# A nanobody on the helical face of an HPt domain

The surface covered by this nanobody lay mostly along two helical stretches of an HPt domain-containing protein from an unclassified Bacteroidota. One offered prolines and aliphatic side chains, while the other mixed hydrophobic, polar and charged residues.

Target sequence: MSTQEPKPYNLKKLSGFLGDDPQQVVEMIGLFLETIPPELVLLKENAARGCFDEVATIAHRIKPSLDVFDLQQAMKVIRTLELFSKDGATQREVPALVEELTVTLQYALKIMADELRH

Starting nanobody: QVQLQESGGGLVQPGGSLRLSCAASGLTVDDYLMSWYRQAPGKERELVATTSSTSSTTQYADSVKGRFTISRDNAKNTVSLQMNSLKPEDTAVYYCNLFTISDYSYYEYWGQGTQVTVSS

The two are predicted to dock like this:
Amino acid sequence: MSTQEPKPYNLKKLSGFLGDDPQQVVEMIGLFLETIPPELVLLKENAARGCFDEVATIAHRIKPSLDVFDLQQAMKVIRTLELFSKDGATQREVPALVEELTVTLQYALKIMADELRH
Amino acid sequence: QVQLQESGGGLVQPGGSLRLSCAASGLTVDDYLMSWYRQAPGKERELVATTSSTSSTTQYADSVKGRFTISRDNAKNTVSLQMNSLKPEDTAVYYCNLFTISDYSYYEYWGQGTQVTVSS
């Protein structure tokens, strides 16, 4: 055990879903690392253009991936992002929430990339 | 071309202090997660400290909490690690790391490392 710091993700839920198959867990981490960056680009672009319906759609689409890795901080941010994107009174907050999600996921992705290097 | 240059390593007695610095060139560090890792002989590389692009999130390995402090200076394109109350078990090669999500992918850069030796 090289560190005791809490990870931003938890593999327990995913492992249970995959029957405790370590190879499938590794494959799912790899897929997450491949798919999340393009989704964040789309979130940023649509938020900047005021396409809040698309922001809500993208947020809804990636939420299951955040949930399966038990990314609790990212889940809090993305739930707020989806809700605020659907309500005209809160849409001005959307660009800041996309940035907060980006910073949160940068840390998670880095730690997950470290996991693959074993 | 991106380059990371670590400095500040050396030999120090137990209880002493060192300050590591990492200067980046070929990019601006503003949007990067900046970290220090270390690797002792015969051991796996481990995360020591990390600080987010906004410095809103800073994390430390339990073994260094209260003794080490990571800081970043975006204007100088640097990240530093202040290491106090050094112990023999802190002996390792220390690596600077930058990580970001950009351009539909993620990117990571490593320094070449600087040796820290804590010995009487």
């Amino acid at each position: 055990m090289s560190t005791q710091e809490p990870k931003p993700y938890n593999l327990k839920k995913l492992s249970g879903f995959l029957g405790d198959d370590p190879q499938q867990v590794v494959e799912m981490i790899g897929l997450f690392l491949e798919t999340i960056p393009p989704e964040l680009v789309l979130l940023k672009e649509n938020a900047a253009r005021g396409c809040f319906d698309e922001v809500a759609t993208i947020a809804h689409r990636i939420k299951p991936s955040l949930d399966v890795f038990d990314l609790q901080q990212a889940m809090k941010v993305i739930r707020t992002l989806e809700l605020f994107s659907k309500d005209g009174a809160t849409q001005r907050e959307v660009p800041a929430l996309v940035e907060e999600l980006t910073v949160t996921l940068q840390y998670a992705l880095k730690i997950m990339a470290d996991e693959l290097r074993h | 071309q991106v380059q990371l240059q670590e400095s500040g390593g050396g030999l120090v007695q137990p209880g002493g202090s060192l300050r590591l610095s990492c200067a980046a060139s070929g990019l601006t560090v503003d949007d990067y997660l900046m970290s220090w890792y270390r690797q002792a002989p015969g051991k796996e590389r481990e995360l020591v400290a990390t600080t987010s692009s906004t410095s809103s999130t800073t994390q430390y390995a339990d073994s260094v909490k209260g003794r080490f402090t990571i800081s970043r200076d975006n204007a100088k394109n640097t990240v530093s690690l202040q290491m106090n109350s050094l112990k023999p078990e802190d002996t390792a090669v220390y690596y600077c790391n930058l990580f970001t999500i950009s351009d539909y992918s993620y990117y990571e850069y490593w320094g070449q490392g600087t040796q820290v030796t804590v010995s009487s």

Residues are numbered sequentially along each chain, without an antibody numbering scheme. All structures and binding effects here were computed predictions, not laboratory measurements. Each mutant was built from the current lead, the best design up to that point, and compared with it.

## CDR2 and the tip of CDR3

The first mutation was S52Y, in CDR2, where the serine only grazed target V103. Predicted binding was essentially unchanged. The tyrosine lay against target V103 and Y107, so there was room for a ring, but the added contact brought no clear benefit and the starting design remained the lead.

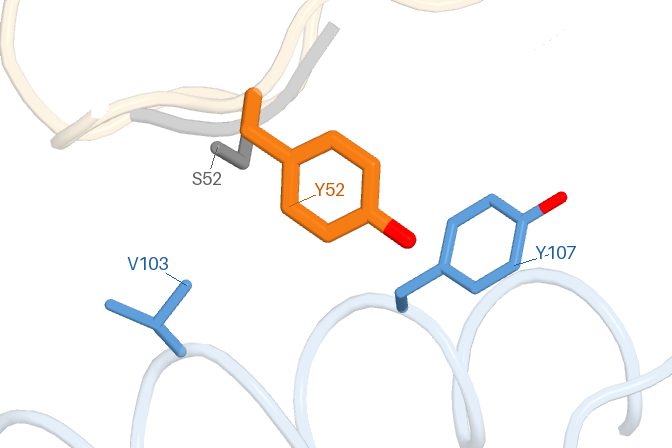
S52Y beside target V103 and Y107, with the old side chain in gray, the new one in orange and target residues in blue. Each close-up shows one of several predicted models, with close polar atoms joined by dashes; only those that persist from model to model count as bonds in the text.

D103G removed a CDR3 aspartate that had no consistent contact with the target. Predicted affinity increased sharply, and this mutant became the lead. The glycine only brushed target P37 and V41, but binder Y106 gained a hydrogen bond to the backbone of target L33, and binder Y37 and T57 picked up packing, while binder I101 left target L109. Removing an unpaired charge beside a nonpolar patch may have let the loop settle better.

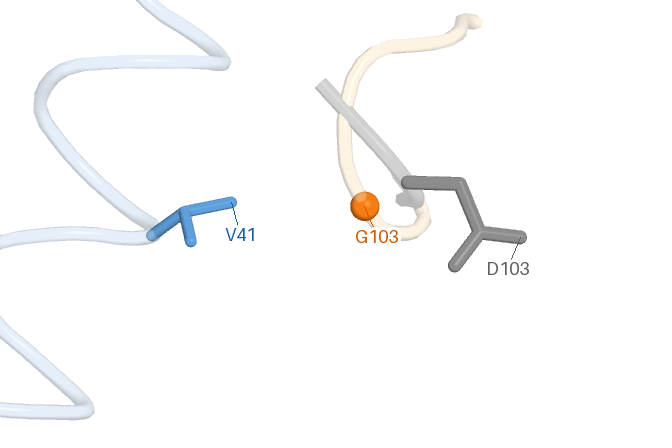
D103G, shown with target V41.

## CDR2 and the base of CDR3

T54G+E108D changed two places at once. In CDR2, T54 hardly touched target V103; in CDR3, E108 formed salt bridges with target K110 and R117, close to the like-charged D114. Predicted binding was stronger, and both mutations were carried forward. The glycine still just skimmed V103, the shorter aspartate kept both salt bridges, and binder I101 regained target L109. These similar contacts did not explain the gain, and neither mutation could be credited alone.

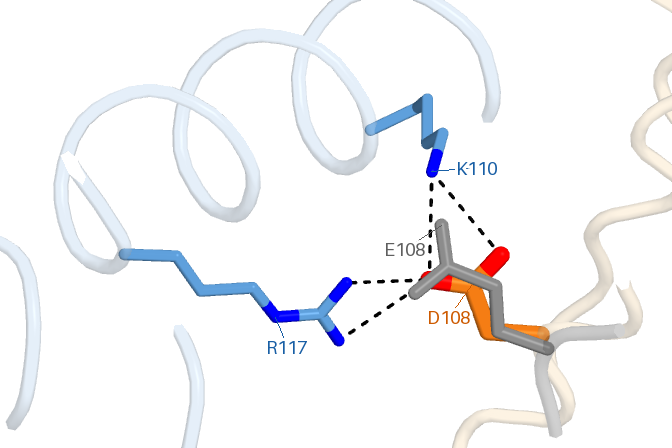
E108D with target K110 and R117.

## The middle of the interface

T100V replaced the hydroxyl of a CDR3 threonine that hydrogen-bonded to target Q106 with a methyl group. Predicted affinity fell steeply. Valine made no lasting target contact, and the binder also lost its Y104 packing on target V41 and its Y106 backbone hydrogen bond. Since threonine and valine are nearly the same shape, the hydroxyl probably helped hold the loop in place.

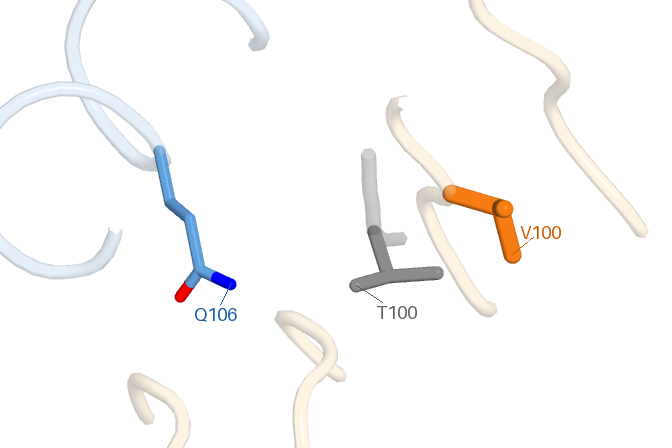
T100V next to target Q106.

Next door, F99Q swapped out a phenylalanine that rested on target Q106, L109 and K110. The result was much weaker predicted binding, and the mutant could not be placed reliably on the target. A flexible amide was presumably a poor substitute for a ring covering leucine and the hydrocarbon stem of lysine.

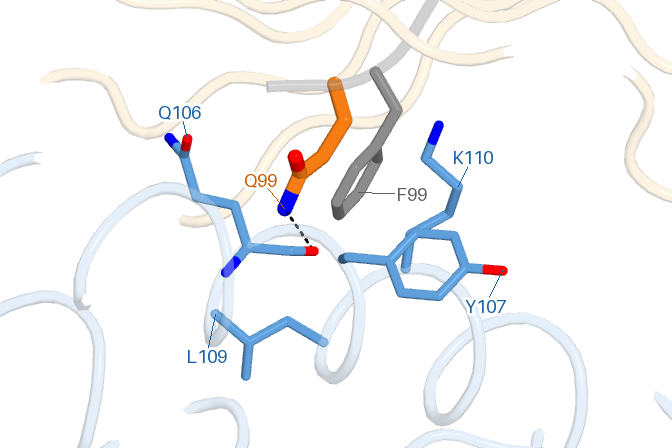
F99Q with target Q106, Y107, L109 and K110.

I101V shortened a CDR3 isoleucine nestled among target P37, L40 and L109. Predicted affinity increased, making this the current lead. Valine kept all three contacts, and binder S53 gained a backbone hydrogen bond to target Q106, although binder F99 stopped packing on that residue. One carbon fewer may have allowed a closer fit without sacrificing hydrophobic character.

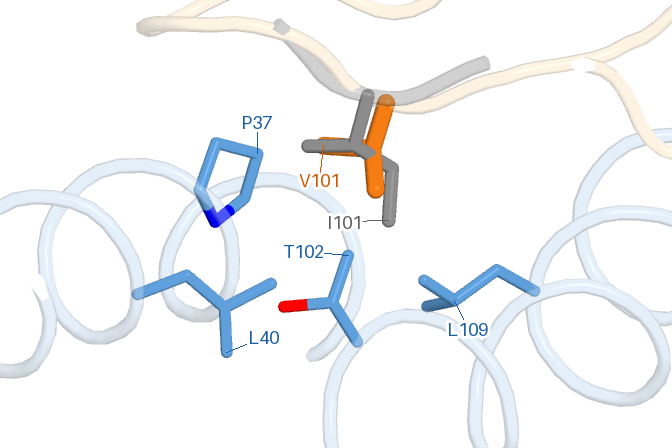
I101V among target P37, L40, T102 and L109.

T100V was then made on this lead, where the threonine still hydrogen-bonded to target Q106. Predicted binding was far weaker. Again the valine found no stable partner, and binder V101 and Y104 slipped off target L40 and V41, respectively. Seeing the loss in two backgrounds strengthened the case that the hydroxyl supported the surrounding loop.

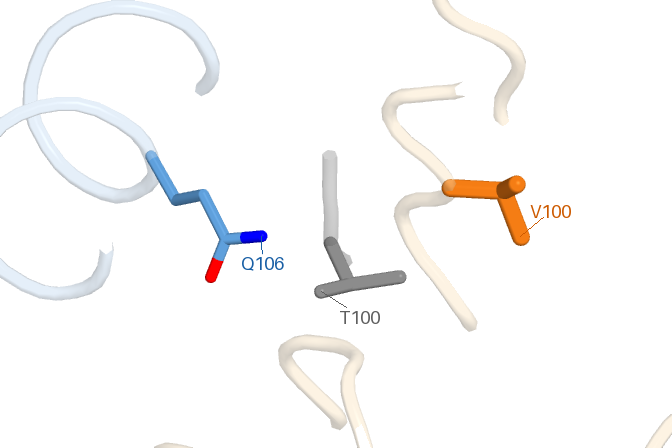
T100V in the V101 background, with target Q106.

## The tip and flanks of CDR3

G103W put the largest side chain where binder glycine had lightly touched target P37 and V41. Predicted affinity stayed about level, so glycine was retained. Tryptophan reached target V41, L42 and E45, but binder V101 lost target L109 and binder Y104 lost target P38, perhaps offsetting the new packing. With such different residues performing alike, the earlier gain at this position probably came from losing the aspartate rather than from small size.

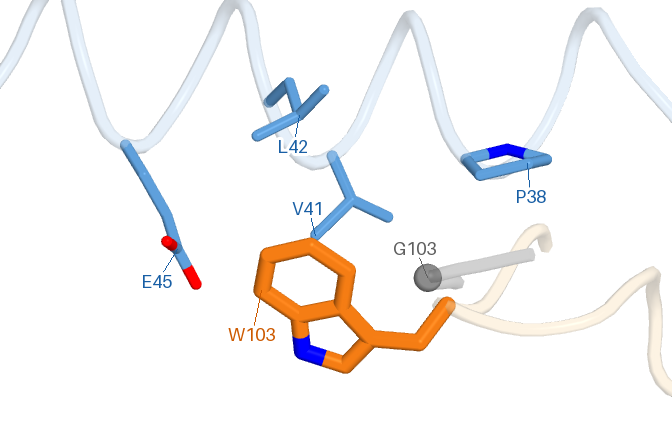
G103W with target P38, V41, L42 and E45, with the old binder superimposed on the new pose.

D108W replaced the binder aspartate that paired with target K110 and R117. Predicted binding weakened dramatically, and no dependable pose emerged. Tryptophan could not supply the negative charge for those salt bridges, and its bulk may also have been hard to accommodate.

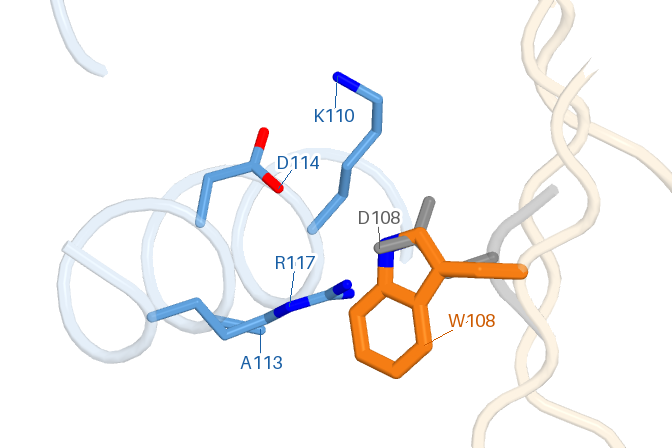
D108W with target K110, A113, D114 and R117.

S105A took the hydroxyl off a CDR3 serine that made only glancing contact with target P37. There was no appreciable change in predicted affinity, and the lead kept its serine. Alanine touched P37 just as lightly, suggesting that the hydroxyl contributed little.

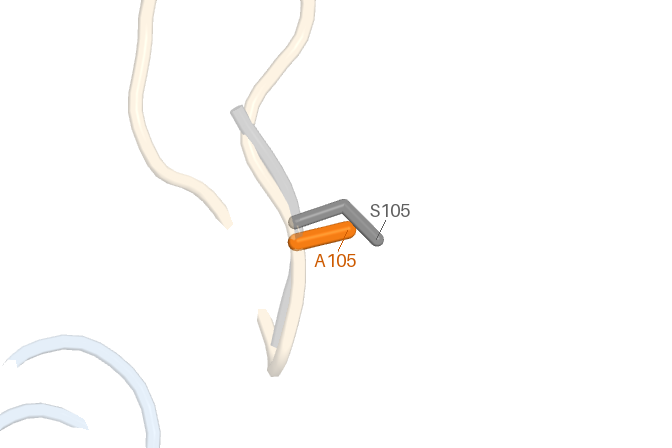
S105A, with no target residue near enough to be drawn.

## Around target Q106 and L109

In CDR1, Y32M replaced a tyrosine that scarcely contacted target Q106. Predicted affinity decreased greatly. Methionine was equally peripheral, yet binder S53 and T100 lost their hydrogen bonds to Q106, and a new one from the binder V101 backbone did not compensate. The tyrosine may have braced the neighboring loops, a role that its own target contacts would not reveal.

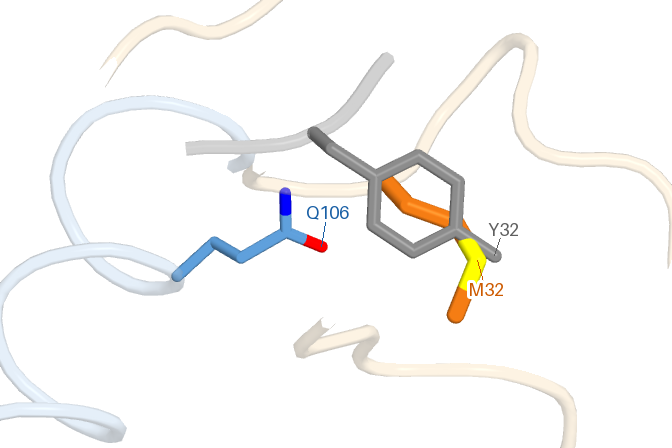
Y32M near target Q106.

F99E introduced an acid where the binder phenylalanine now packed against target L109 and K110. Predicted binding was much weaker, with no trustworthy model of the complex. Although glutamate could in principle pair with the lysine, it fared poorly just as glutamine had, pointing to a need for nonpolar surface here.

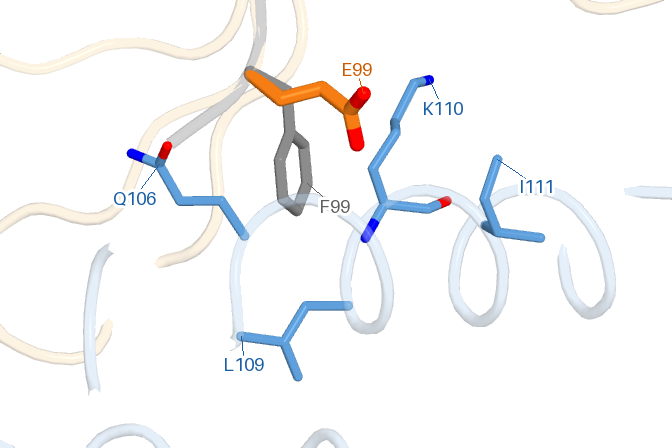
F99E superimposed on the earlier design's pose, with target Q106, L109, K110 and I111.

## The proline-bearing helix and the charged edge

Y104V shrank a CDR3 tyrosine that spanned target P38 and V41. A large drop in predicted affinity followed. Valine reached only P38, and binder V101 came away from target L40 and L109. The broad ring probably covered a stretch of helix that a short branched side chain could not, steadying its neighbors as well.

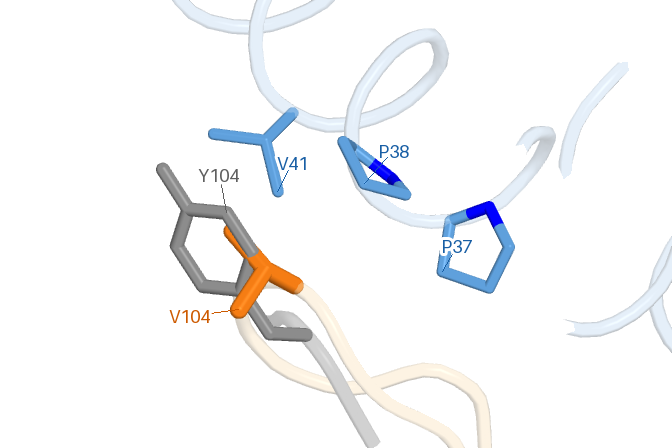
Y104V with target P37, P38 and V41.

D108R reversed the charge of the binder residue that bridged target K110 and R117, near D114. Predicted binding became far weaker, and the pose was too uncertain to interpret. Arginine might have complemented D114, but it would have faced two positive residues. Together with the tryptophan result, this suggested that the site favored an acid.

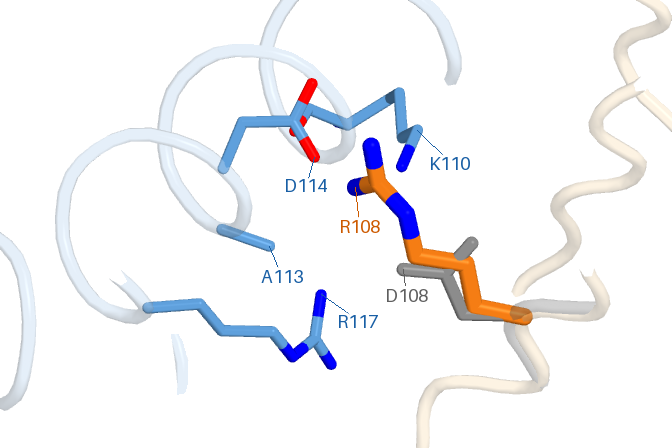
D108R superimposed on the earlier design's pose, with target K110, A113, D114 and R117.

Y106L altered a CDR3 tyrosine that packed on target L33, P37 and L109 and hydrogen-bonded to the backbone of target L33. Predicted affinity decreased, though less severely than with Y104V. Leucine preserved the packing on L33 and P37 but lost L109 and the hydrogen bond. It apparently did part of the hydrophobic job while lacking tyrosine's reach and hydroxyl.

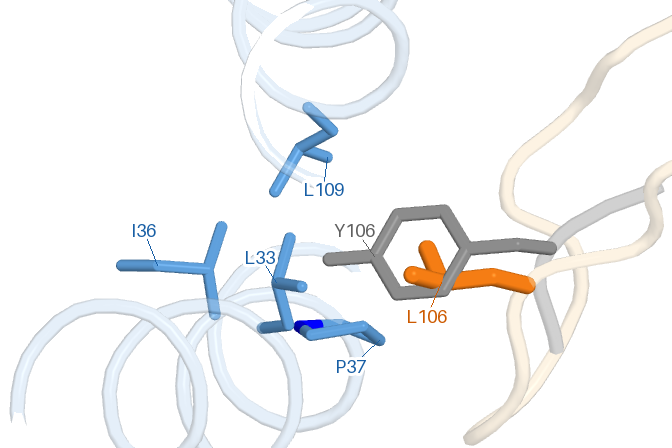
Y106L with target L33, I36, P37 and L109.

## CDR1 against target Y107

L33D changed the binder's own L33, a CDR1 leucine lying against target Q106, Y107 and K110. Predicted binding was considerably weaker, and no convincing pose was found. Burying a short, charged side chain beside the aromatic ring was probably costly, even with a lysine nearby.

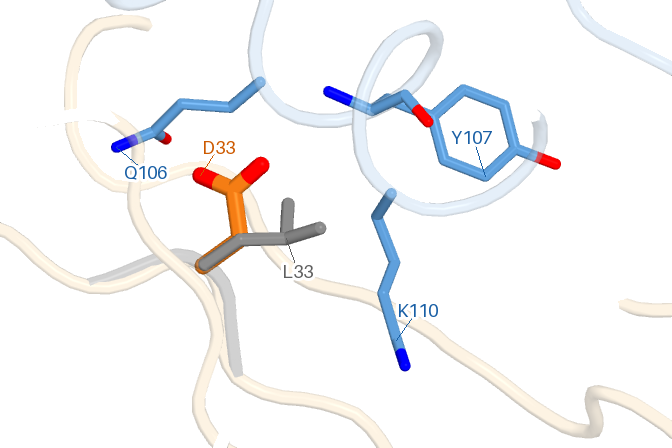
Binder L33D superimposed on the earlier design's pose, with target Q106, Y107 and K110.

## What the target favored

The best design carried T54G+I101V+D103G+E108D. Its interface was modelled with confidence, and its predicted binding was much stronger than that of the starting nanobody.

Final nanobody: QVQLQESGGGLVQPGGSLRLSCAASGLTVDDYLMSWYRQAPGKERELVATTSSGSSTTQYADSVKGRFTISRDNAKNTVSLQMNSLKPEDTAVYYCNLFTVSGYSYYDYWGQGTQVTVSS

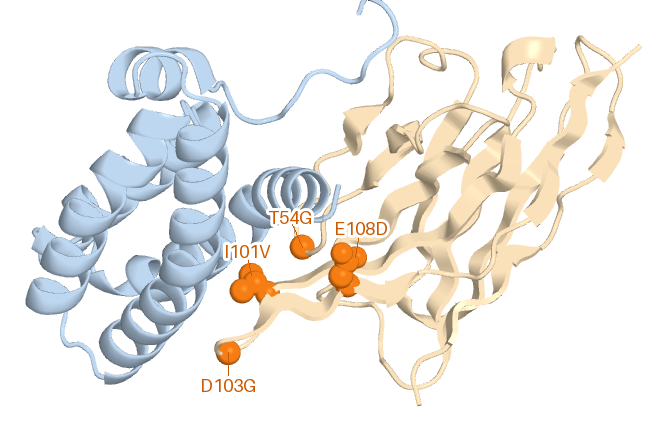
The final complex, with the target in pale blue, the binder in pale orange and the side chains that differ from the start as orange spheres.

The predictions favored a hydrophobic center: binder L33 against target Y107 and K110, F99 over target L109 and K110, and a compact valine at binder position 101 among target P37, L40 and L109. Beside it, binder tyrosines at 104 and 106 covered the proline-bearing helix better than the aliphatic replacements tried.

Polar groups were favored where they had specific partners. Target Q106 hydrogen-bonded with binder T100, S53 and the D31 backbone, while target K110 and R117 called for an acid at binder position 108. Binder Y32 was worth keeping despite its minimal contact.

The changes to avoid, by these predictions, were polar or charged residues at binder position 99, aspartate at 33 or 103, loss of the hydroxyl at 100, and a bulky neutral or positive residue at 108. Binder positions 52 and 105 tolerated the substitutions tried, and extra aromatic contact at 52 or 103 did not by itself make predicted binding stronger.